# Fitting an antibody to a GIY-YIG domain-containing protein

Our target was a GIY-YIG domain-containing protein from a Dehalococcoidia bacterium.

Target sequence: MAETPTISWAGTSGEKYLYWIYAIGTSFKAEPGNYIFAKETKPNTWAPVYIGQTGNLSERLNNHDEMPCIKRNGGTHIHAHINNAGETTRLAEERDLVSKWSPPCNG

Starting antibody Fv, each chain numbered sequentially: VH: EVQLVESGGGLVQPGGSLRLSCAASEFTLSIREMSWVRQAPGKGLEWVSVITRSSRTYYADSVKGRFTISRDNSKNTLYLQMNSLRAEDTGVYYCARAKYFYLAYWGQGTLVTVSS VL: DIQMTQSPSSLSASVGDRVTITCQASQDIYLFLNWYQQKPGKAPKLLIFDASKLHTGVPSRFSASGSGTDFTFTISSLQPEDIATYYCHQPFMYPSTFGQGTRLEIK

In silico complex, binder last:
Amino acid sequence: MAETPTISWAGTSGEKYLYWIYAIGTSFKAEPGNYIFAKETKPNTWAPVYIGQTGNLSERLNNHDEMPCIKRNGGTHIHAHINNAGETTRLAEERDLVSKWSPPCNG
Amino acid sequence: EVQLVESGGGLVQPGGSLRLSCAASEFTLSIREMSWVRQAPGKGLEWVSVITRSSRTYYADSVKGRFTISRDNSKNTLYLQMNSLRAEDTGVYYCARAKYFYLAYWGQGTLVTVSS
Amino acid sequence: DIQMTQSPSSLSASVGDRVTITCQASQDIYLFLNWYQQKPGKAPKLLIFDASKLHTGVPSRFSASGSGTDFTFTISSLQPEDIATYYCHQPFMYPSTFGQGTRLEIK
């Protein structure tokens, strides 16, 4: 059984967050989590296009309202992880990452 | 350049209603986080309401149940419907657009006066 | 709701003075605090975001620091054009909130 690849994203705080790498179009569970639409700029090198959090990954990622911007900016993958630590924790992580990376579709 | 122009302010009696408009140019309002911020005469800034990128709405407790934020994508215009107005709602109302987590673009403001 | 308390409420200083304004949050807002300047009759203008980052075009005499609940804003050498009211603002959670403001005057 192949292992889903992972990546560690660092925020402005220096905190590092572990994400699993999926293709756009992947079906997600109805679980709370943090996510990054990303593009591969070189093999195994990624740039974030949009960074978010949600109470429901399945609902949010199946019909994302920023998808036109994400496609224009070359997004091909969703990096995601389940996060059951509550909305405040998910918001803190999202904002830490947006602060560091300034993704084009969050601006 | 991004521009926001508020209109619809004026004099209204307590208990009355007013709808503010904010016309946006140089960006698509429907996919941005937009806020209303007000300022009573001689007082500080008070955040009033937001409509998020996903069209969720949030309100300050002082206006919840009386004010409704909305937008019309065909006109690229943000609205604030204000009902059951009170004297303490008097002030200048600013329309603002967020960039990341700060209010980067502000309109000139429109004055609302609630007076008997 | 997160309460933001600014000190002082007003301040009078001479050209060239170092000016310090503080802001306290009623709960942890991490680094997510903005500083705005408002001149009489004008809309507010962003100076600093993410607690310490200078917005484009803002003079280097403006700086800020802090995290968690305690934040500080500094003008290193006060200029005549800095007459304004200054506001801190937390964008971390809804409802977002402003401090009461600090009115700055030149002696």
């Amino acid at each position: 059984m192949a292992e889903t690849p992972t990546i560690s994203w660092a925020g402005t705080s220096g905190e590092k967050y572990l994400y699993w790498i999926y293709a756009i179009g992947t079906s997600f569970k109805a679980e709370p989590g943090n996510y990054i639409f990303a593009k591969e700029t070189k093999p195994n090198t990624w740039a974030p296009v949009y960074i978010g959090q949600t109470g429901n990954l399945s609902e949010r990622l199946n019909n994302h309202d920023e998808m036109p911007c994400i496609k224009r900016n070359g997004g091909t993958h969703i990096h995601a992880h389940i996060n059951n630590a509550g909305e405040t924790t998910r918001l803190a992580e999202e904002r830490d990452l947006v602060s560091k990376w300034s993704p084009p579709c969050n601006g | 350049e991004v521009q926001l122009v508020e209109s619809g302010g004026g004099l209204v009696q307590p208990g009355g209603s007013l709808r503010l408009s904010c016309a946006a140019s140089e960006f698509t309002l429907s996919i941005r986080e937009m806020s209303w911020v007000r300022q009573a005469p001689g007082k500080g800034l008070e955040w009033v309401s937001v409509i998020t990128r996903s069209s969720r709405t949030y309100y300050a407790d002082s206006v919840k149940g009386r004010f409704t934020i909305s937008r019309d994508n065909s006109k690229n215009t943000l609205y604030l419907q204000m009902n059951s107005l009170r004297a303490e709602d008097t002030g200048v109302y600013y329309c603002a657009r967020a960039k990341y987590f700060y209010l980067a673009y502000w309109g000139q403001g429109t004055l609302v006066t609630v007076s008997s | 709701d997160i309460q933001m308390t600014q000190s002082p409420s007003s301040l009078s200083a001479s050209v060239g003075d170092r000016v310090t304004i503080t802001c306290q949050a009623s709960q942890d807002i991490y680094l997510f605090l903005n500083w705005y300047q408002q001149k009489p009759g004008k809309a507010p203008k962003l100076l600093i975001f993410d607690a310490s980052k200078l917005h484009t075009g803002v003079p280097s005499r403006f700086s800020a620091s802090g995290s968690g609940t305690d934040f500080t804003f500094t003008i290193s050498s006060l200029q005549p054009e800095d007459i304004a009211t200054y506001y801190c603002h937390q964008p971390f959670m809804y409802p977002s909130t402003f401090g009461q403001g600090t009115r700055l005057e030149i002696k």

Every structure and binding outcome here was predicted by computer rather than measured.

## Design 1

We began with heavy-chain phenylalanine 101 to threonine and light-chain lysine 53 to histidine. The phenylalanine had rested against target Arg95 and Val98, and the lysine had hydrogen-bonded to target Ser99.

The predicted binding outlook was negative, so the start remained the working design. The variant could not be placed reliably; perhaps the shorter side chains no longer reached the target helix.

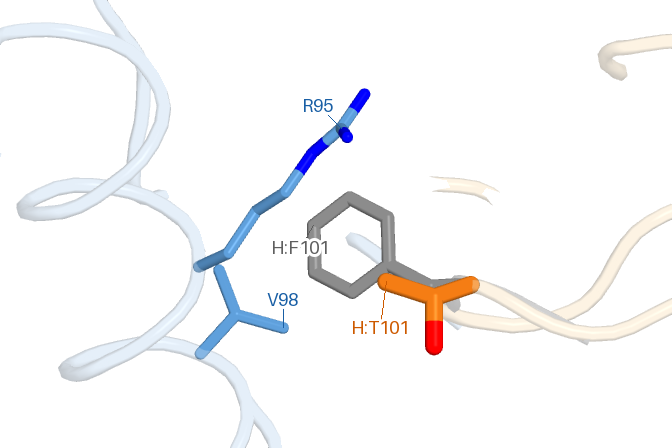
Heavy-chain phenylalanine 101 (gray) to threonine (orange), overlaid on the earlier pose beside target Arg95 and Val98 (blue). Each close-up shows one of several predicted models, with close polar atoms joined by dashes; the text goes by what most predictions agree on, which may be fewer bonds.

## Design 2

Next came heavy-chain tyrosine 100 to valine and light-chain aspartate 50 to threonine. The tyrosine had lain across target Val98, Ser102, Asn106 and Gly107, while the aspartate had hydrogen-bonded to target Ser99.

For binding to the target, the pair was predicted to be detrimental. No dependable structure emerged, though valine plausibly covered too little of that surface.

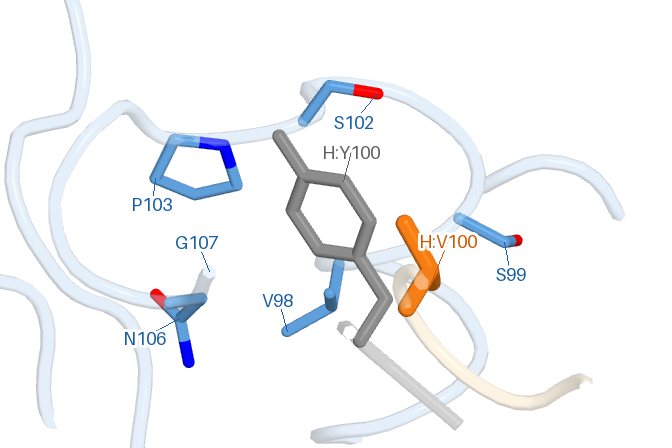
Heavy-chain tyrosine 100 to valine, with target Val98, Ser102, Asn106 and Gly107.

## Design 3

Here the mutations were heavy-chain arginine 53 to lysine and light-chain phenylalanine 32 to alanine. The arginine had formed a salt bridge with target Glu66 and hydrogen bonds to the target backbone from Cys105 to Gly107. The phenylalanine had leaned on target Arg95.

The variant was predicted to bind more tightly than the working design, and replaced it. Lysine kept only the salt bridge, and alanine hardly reached Arg95, so the contacts did not explain the gain.

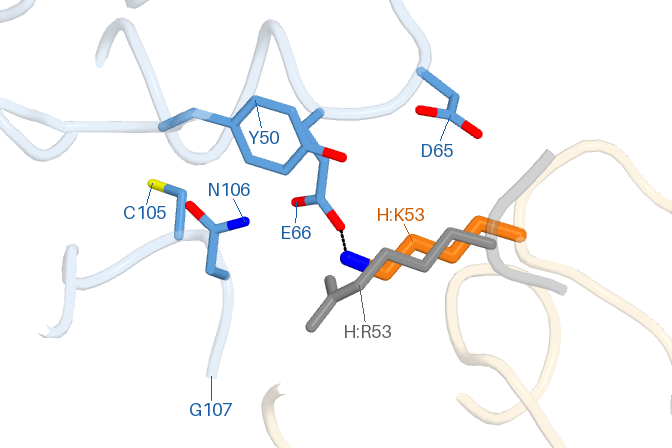
Heavy-chain arginine 53 to lysine, with target Glu66, Cys105, Asn106 and Gly107.

## Design 4

This design changed light-chain tyrosine 30 to valine and phenylalanine 92 to isoleucine. Both rings had touched target Thr88 and Ala92, and the phenylalanine had also met Leu91 and Arg95.

With these in place, predicted binding fell sharply. The pose was uncertain, but compact, branched side chains may have been poor substitutes for broad rings along this helix.

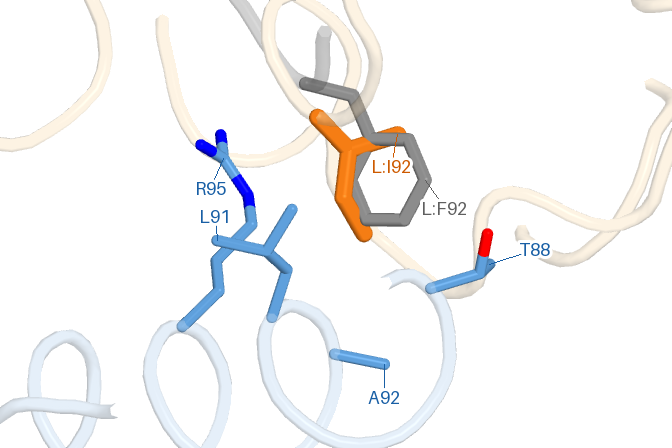
Light-chain phenylalanine 92 to isoleucine, with target Thr88, Leu91, Ala92 and Arg95.

## Design 5

Now consider heavy-chain tyrosine 100 to valine with phenylalanine 101 to tryptophan. These CDR-H3 neighbors had contacted the target's terminal loop and its helical Glu94, Arg95 and Val98, respectively.

Relative to the working design, computed affinity was greatly lowered. Without a trustworthy complex, we could only suspect that valine left a gap or tryptophan crowded the helix.

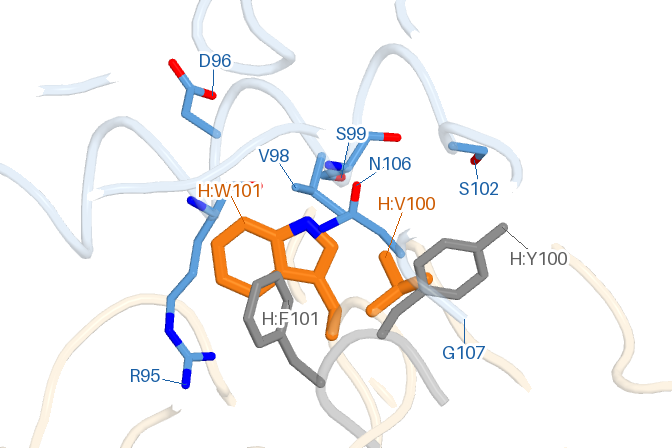
Heavy-chain tyrosine 100 to valine and phenylalanine 101 to tryptophan, with target Arg95, Val98, Ser102 and Asn106.

## Design 6

Heavy-chain lysine 53 to asparagine then accompanied heavy-chain phenylalanine 101 to tryptophan. The lysine had paired with target Glu66, and the phenylalanine had covered target Glu94, Arg95 and Val98.

The predicted binding outlook was strongly negative, and no arrangement was convincing. Neutral asparagine could not preserve a salt bridge, and tryptophan's bulk was again a suspect.

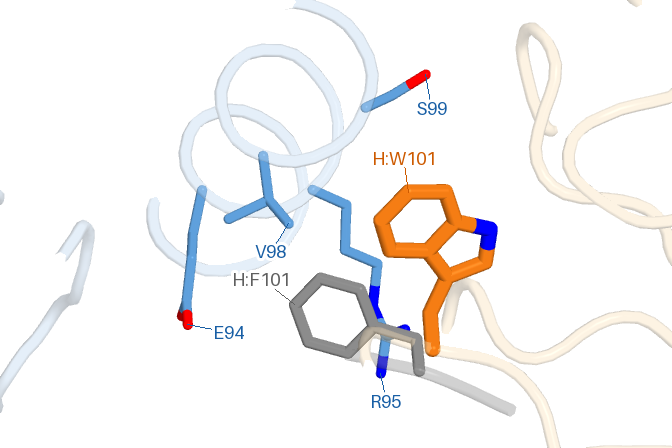
Heavy-chain phenylalanine 101 to tryptophan, with target Glu94, Arg95 and Val98.

## Design 7

Next were heavy-chain arginine 32 to lysine and phenylalanine 101 to tyrosine. The arginine had hydrogen-bonded to the backbone of target Gly107; the phenylalanine had sat against target Glu94, Arg95 and Val98.

For predicted binding, these mutations were beneficial, and both were kept. Lysine only grazed Gly107, but tyrosine retained the packing on Arg95 and Val98 and hydrogen-bonded to Glu94. Offering that carboxylate a hydroxyl probably helped, although neither mutation was tested alone.

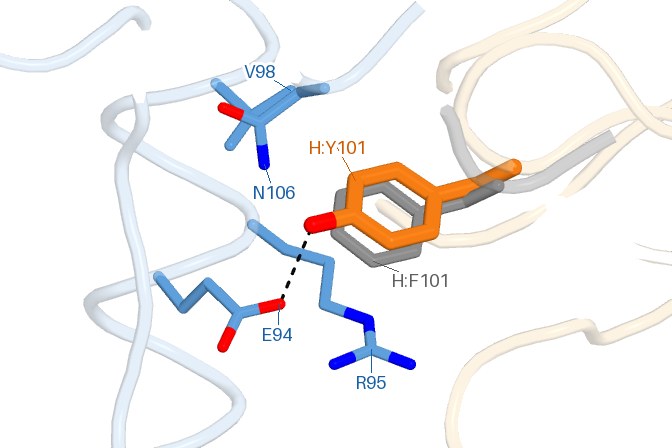
Heavy-chain phenylalanine 101 to tyrosine, with target Glu94, Arg95 and Val98.

## Design 8

This design combined heavy-chain serine 54 to aspartate with light-chain proline 91 to glutamine. The serine had brushed target Asp65, and the proline's backbone had hydrogen-bonded to target Arg95.

The modelled complex held together less tightly than the working design's. Both contacts survived, but heavy-chain Lys53 lost its hydrogen bonds to target Cys105 and Asn106. Placing a negative charge near Asp65 may have been unfavorable.

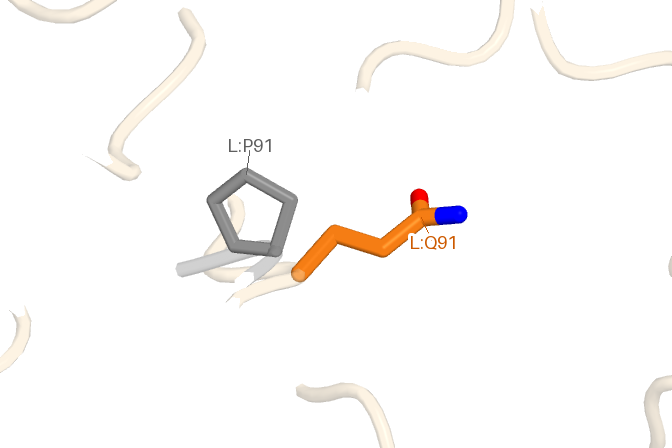
Light-chain proline 91 to glutamine, with no target residue near enough to draw.

## Design 9

Then came heavy-chain lysine 53 to proline and tyrosine 100 to arginine. Both original residues had hydrogen-bonded to the target's terminal loop, and the lysine had also paired with target Glu66.

With these mutations in place, expected binding dropped steeply. The antibody's position was unresolved. Proline could supply neither charge nor a hydrogen-bond donor, and arginine presumably packed less well than the ring.

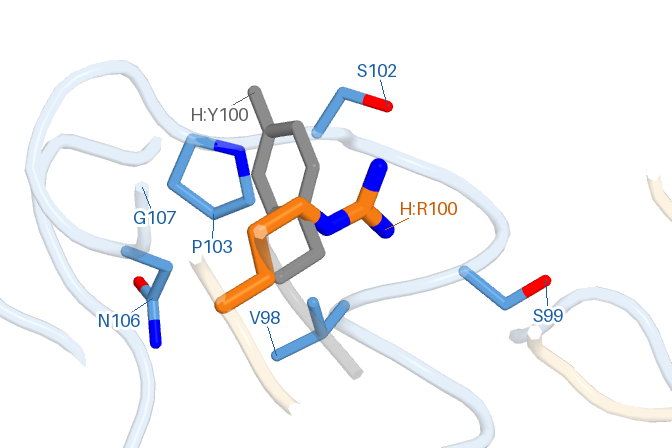
Heavy-chain tyrosine 100 to arginine, with target Val98, Ser102, Asn106 and Gly107.

## Design 10

Consider next light-chain alanine 32 to phenylalanine, a reversion, with light-chain tyrosine 94 to lysine. Neither outgoing residue had touched the target consistently.

Predicted affinity was raised, and this became the working design. The restored ring settled against target Arg95 and Asp96, while the lysine found no steady partner. The added packing was a plausible cause, though not an isolated one, and hinted that design 3 had improved despite its alanine.

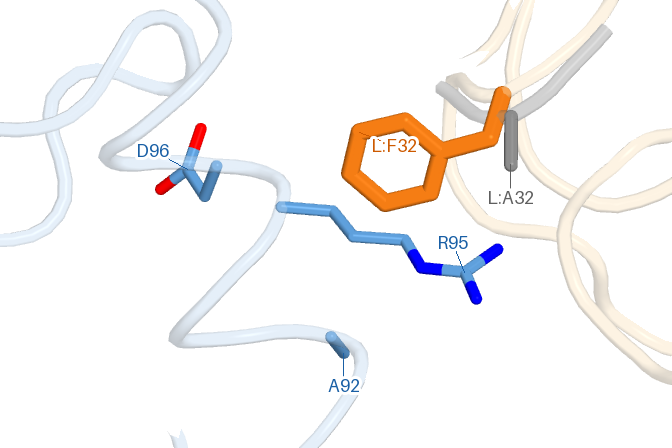
Light-chain alanine 32 to phenylalanine, with target Ala92, Arg95 and Asp96.

## Design 11

Heavy-chain serine 54 to aspartate and light-chain proline 91 to glutamine returned on this new background. As before, serine had skimmed target Asp65, and proline's backbone had bonded to target Arg95.

The variant was predicted to bind less tightly than the working design. Its contacts were unchanged and offered no explanation; charge repulsion or a loop loosened by losing proline remained possibilities.

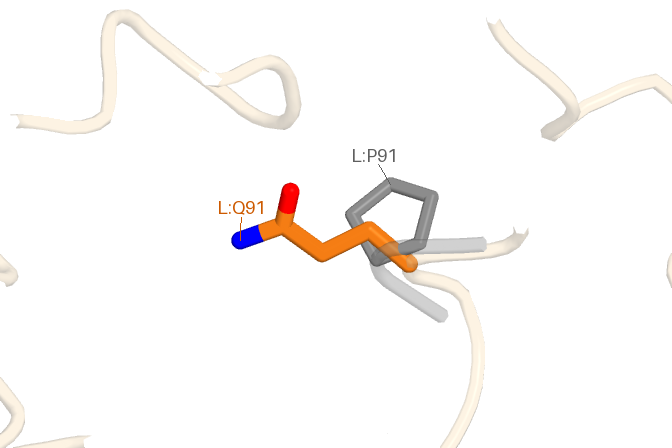
Light-chain proline 91 to glutamine, with no target residue within drawing range.

## Design 12

Here we had light-chain leucine 31 to histidine and proline 91 to valine. The leucine had nestled against target Thr12 and Ser13, while the proline had made its backbone bond to target Arg95.

Predicted binding fell steeply once both were in place, and no credible pose was found. Histidine may have fitted poorly, or proline may have been needed to shape CDR-L3.

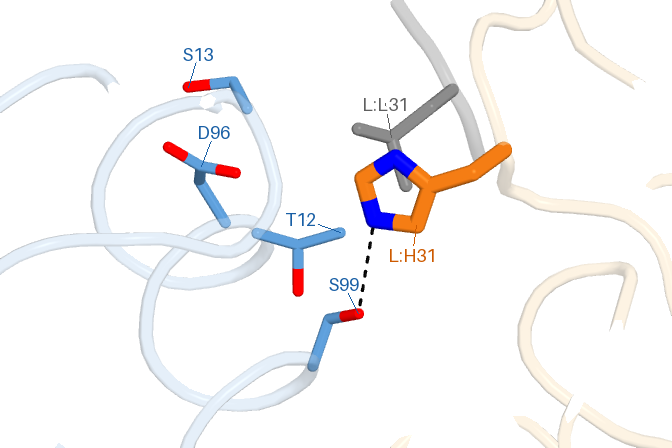
Light-chain leucine 31 to histidine, with target Thr12, Ser13, Asp96 and Ser99.

## Design 13

Next came light-chain tyrosine 30 to phenylalanine and phenylalanine 92 to leucine. The tyrosine had touched target Ala92; the phenylalanine had spanned target Thr88, Leu91, Ala92 and Arg95.

For binding, the pair was computed to be highly detrimental. The new phenylalanine kept Ala92, but leucine lost both the packing and the backbone hydrogen bond to Arg95. Contacts with target Thr12, Ser102 and Asn106 also slipped elsewhere, suggesting that the whole antibody had shifted.

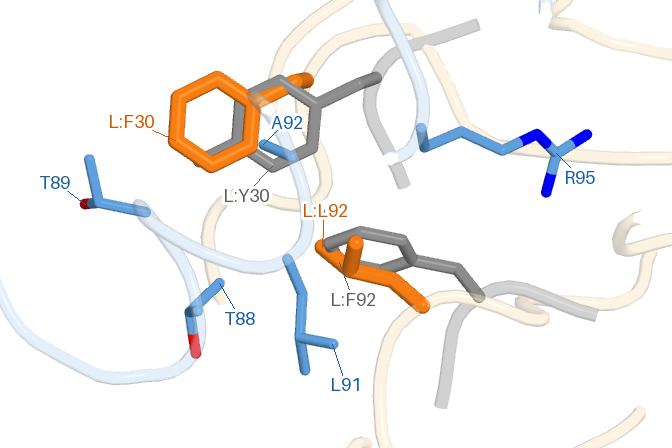
Light-chain phenylalanine 92 to leucine and tyrosine 30 to phenylalanine, with target Thr88, Leu91, Ala92 and Arg95.

## Design 14

This design changed heavy-chain isoleucine 31 to lysine, lysine 99 to isoleucine and tyrosine 102 to arginine, plus light-chain methionine 93 to leucine. The old lysine had grazed target Gly107, and the methionine target Thr88, Leu91 and Arg95; the others had lacked steady contacts.

With all four in place, predicted binding rose, and they were carried forward. Heavy-chain Lys31 just reached target Asp65, light-chain Leu93 brushed target Leu91, and the other two made no lasting contact. Light-chain Phe92 even lost its packing on target Arg95. The contacts explained little, though positive charge near Asp65 may have helped.

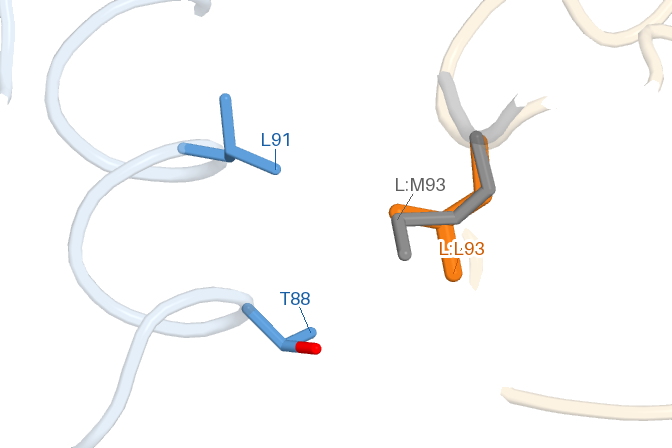
Light-chain methionine 93 to leucine, with target Thr88 and Leu91.

## Design 15

Consider heavy-chain isoleucine 99 to leucine and tyrosine 101 to leucine. The isoleucine had lacked a steady partner, whereas the tyrosine had engaged target Glu94, Arg95 and Val98.

Relative to the working design, modelled affinity was much lowered. Heavy-chain Leu99 stayed unengaged, Leu101 retained only target Arg95, and neighboring Tyr100 lost hold of target Ser102 and Pro103. The missing ring had probably supported its neighbor as well.

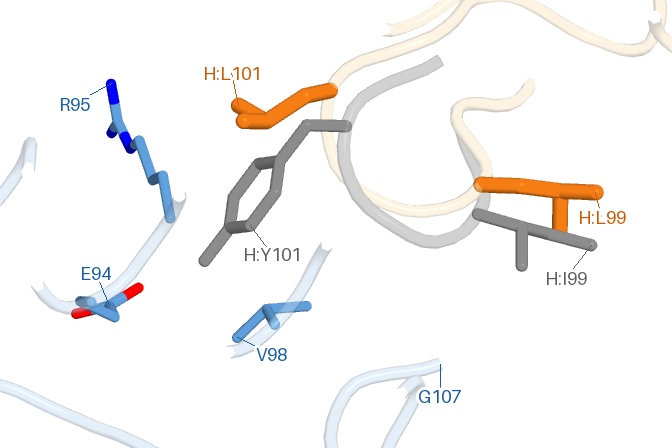
Heavy-chain tyrosine 101 to leucine and isoleucine 99 to leucine, with target Glu94, Arg95, Val98 and Gly107.

## What the predictions favored

Design 14 was the best overall, with predicted binding far better than at the start.

Final sequence: VH: EVQLVESGGGLVQPGGSLRLSCAASEFTLSKKEMSWVRQAPGKGLEWVSVITKSSRTYYADSVKGRFTISRDNSKNTLYLQMNSLRAEDTGVYYCARAIYYRLAYWGQGTLVTVSS VL: DIQMTQSPSSLSASVGDRVTITCQASQDIYLFLNWYQQKPGKAPKLLIFDASKLHTGVPSRFSASGSGTDFTFTISSLQPEDIATYYCHQPFLKPSTFGQGTRLEIK

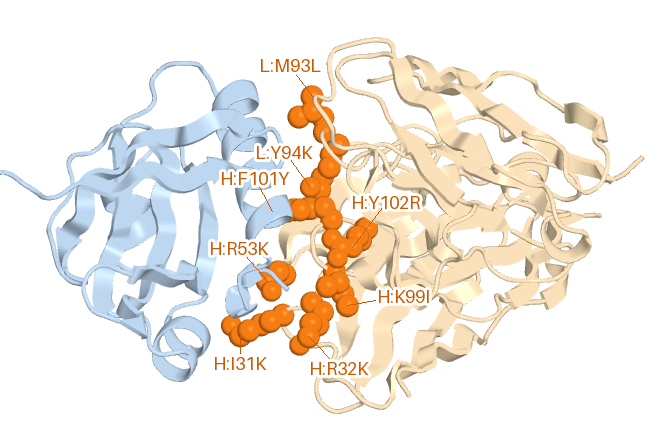
The final complex, with the target pale blue, the antibody pale orange and side chains differing from the start as orange spheres.

So what did this target want? The predictions favored aromatic rings along its helix and terminal loop. Heavy-chain Tyr100 covered the loop, heavy-chain Tyr101 offered target Glu94 a hydroxyl, and light-chain Tyr30, Phe32 and Phe92 lined the helix between target Thr88 and Asp96.

Around those rings, the favored design placed positive heavy-chain Lys53 against target Glu66. It retained polar light-chain Asp50 and Lys53 at target Ser99, light-chain Leu31 against target Thr12 and Ser13, and light-chain Pro91 with its backbone bonded to target Arg95.

Since mutations always came in groups, the warnings were tentative. The predictions argued against non-aromatic residues at heavy-chain 100 and 101 or light-chain 92, tryptophan at heavy-chain 101, an uncharged heavy-chain 53, aspartate near target Asp65, and replacing light-chain Pro91.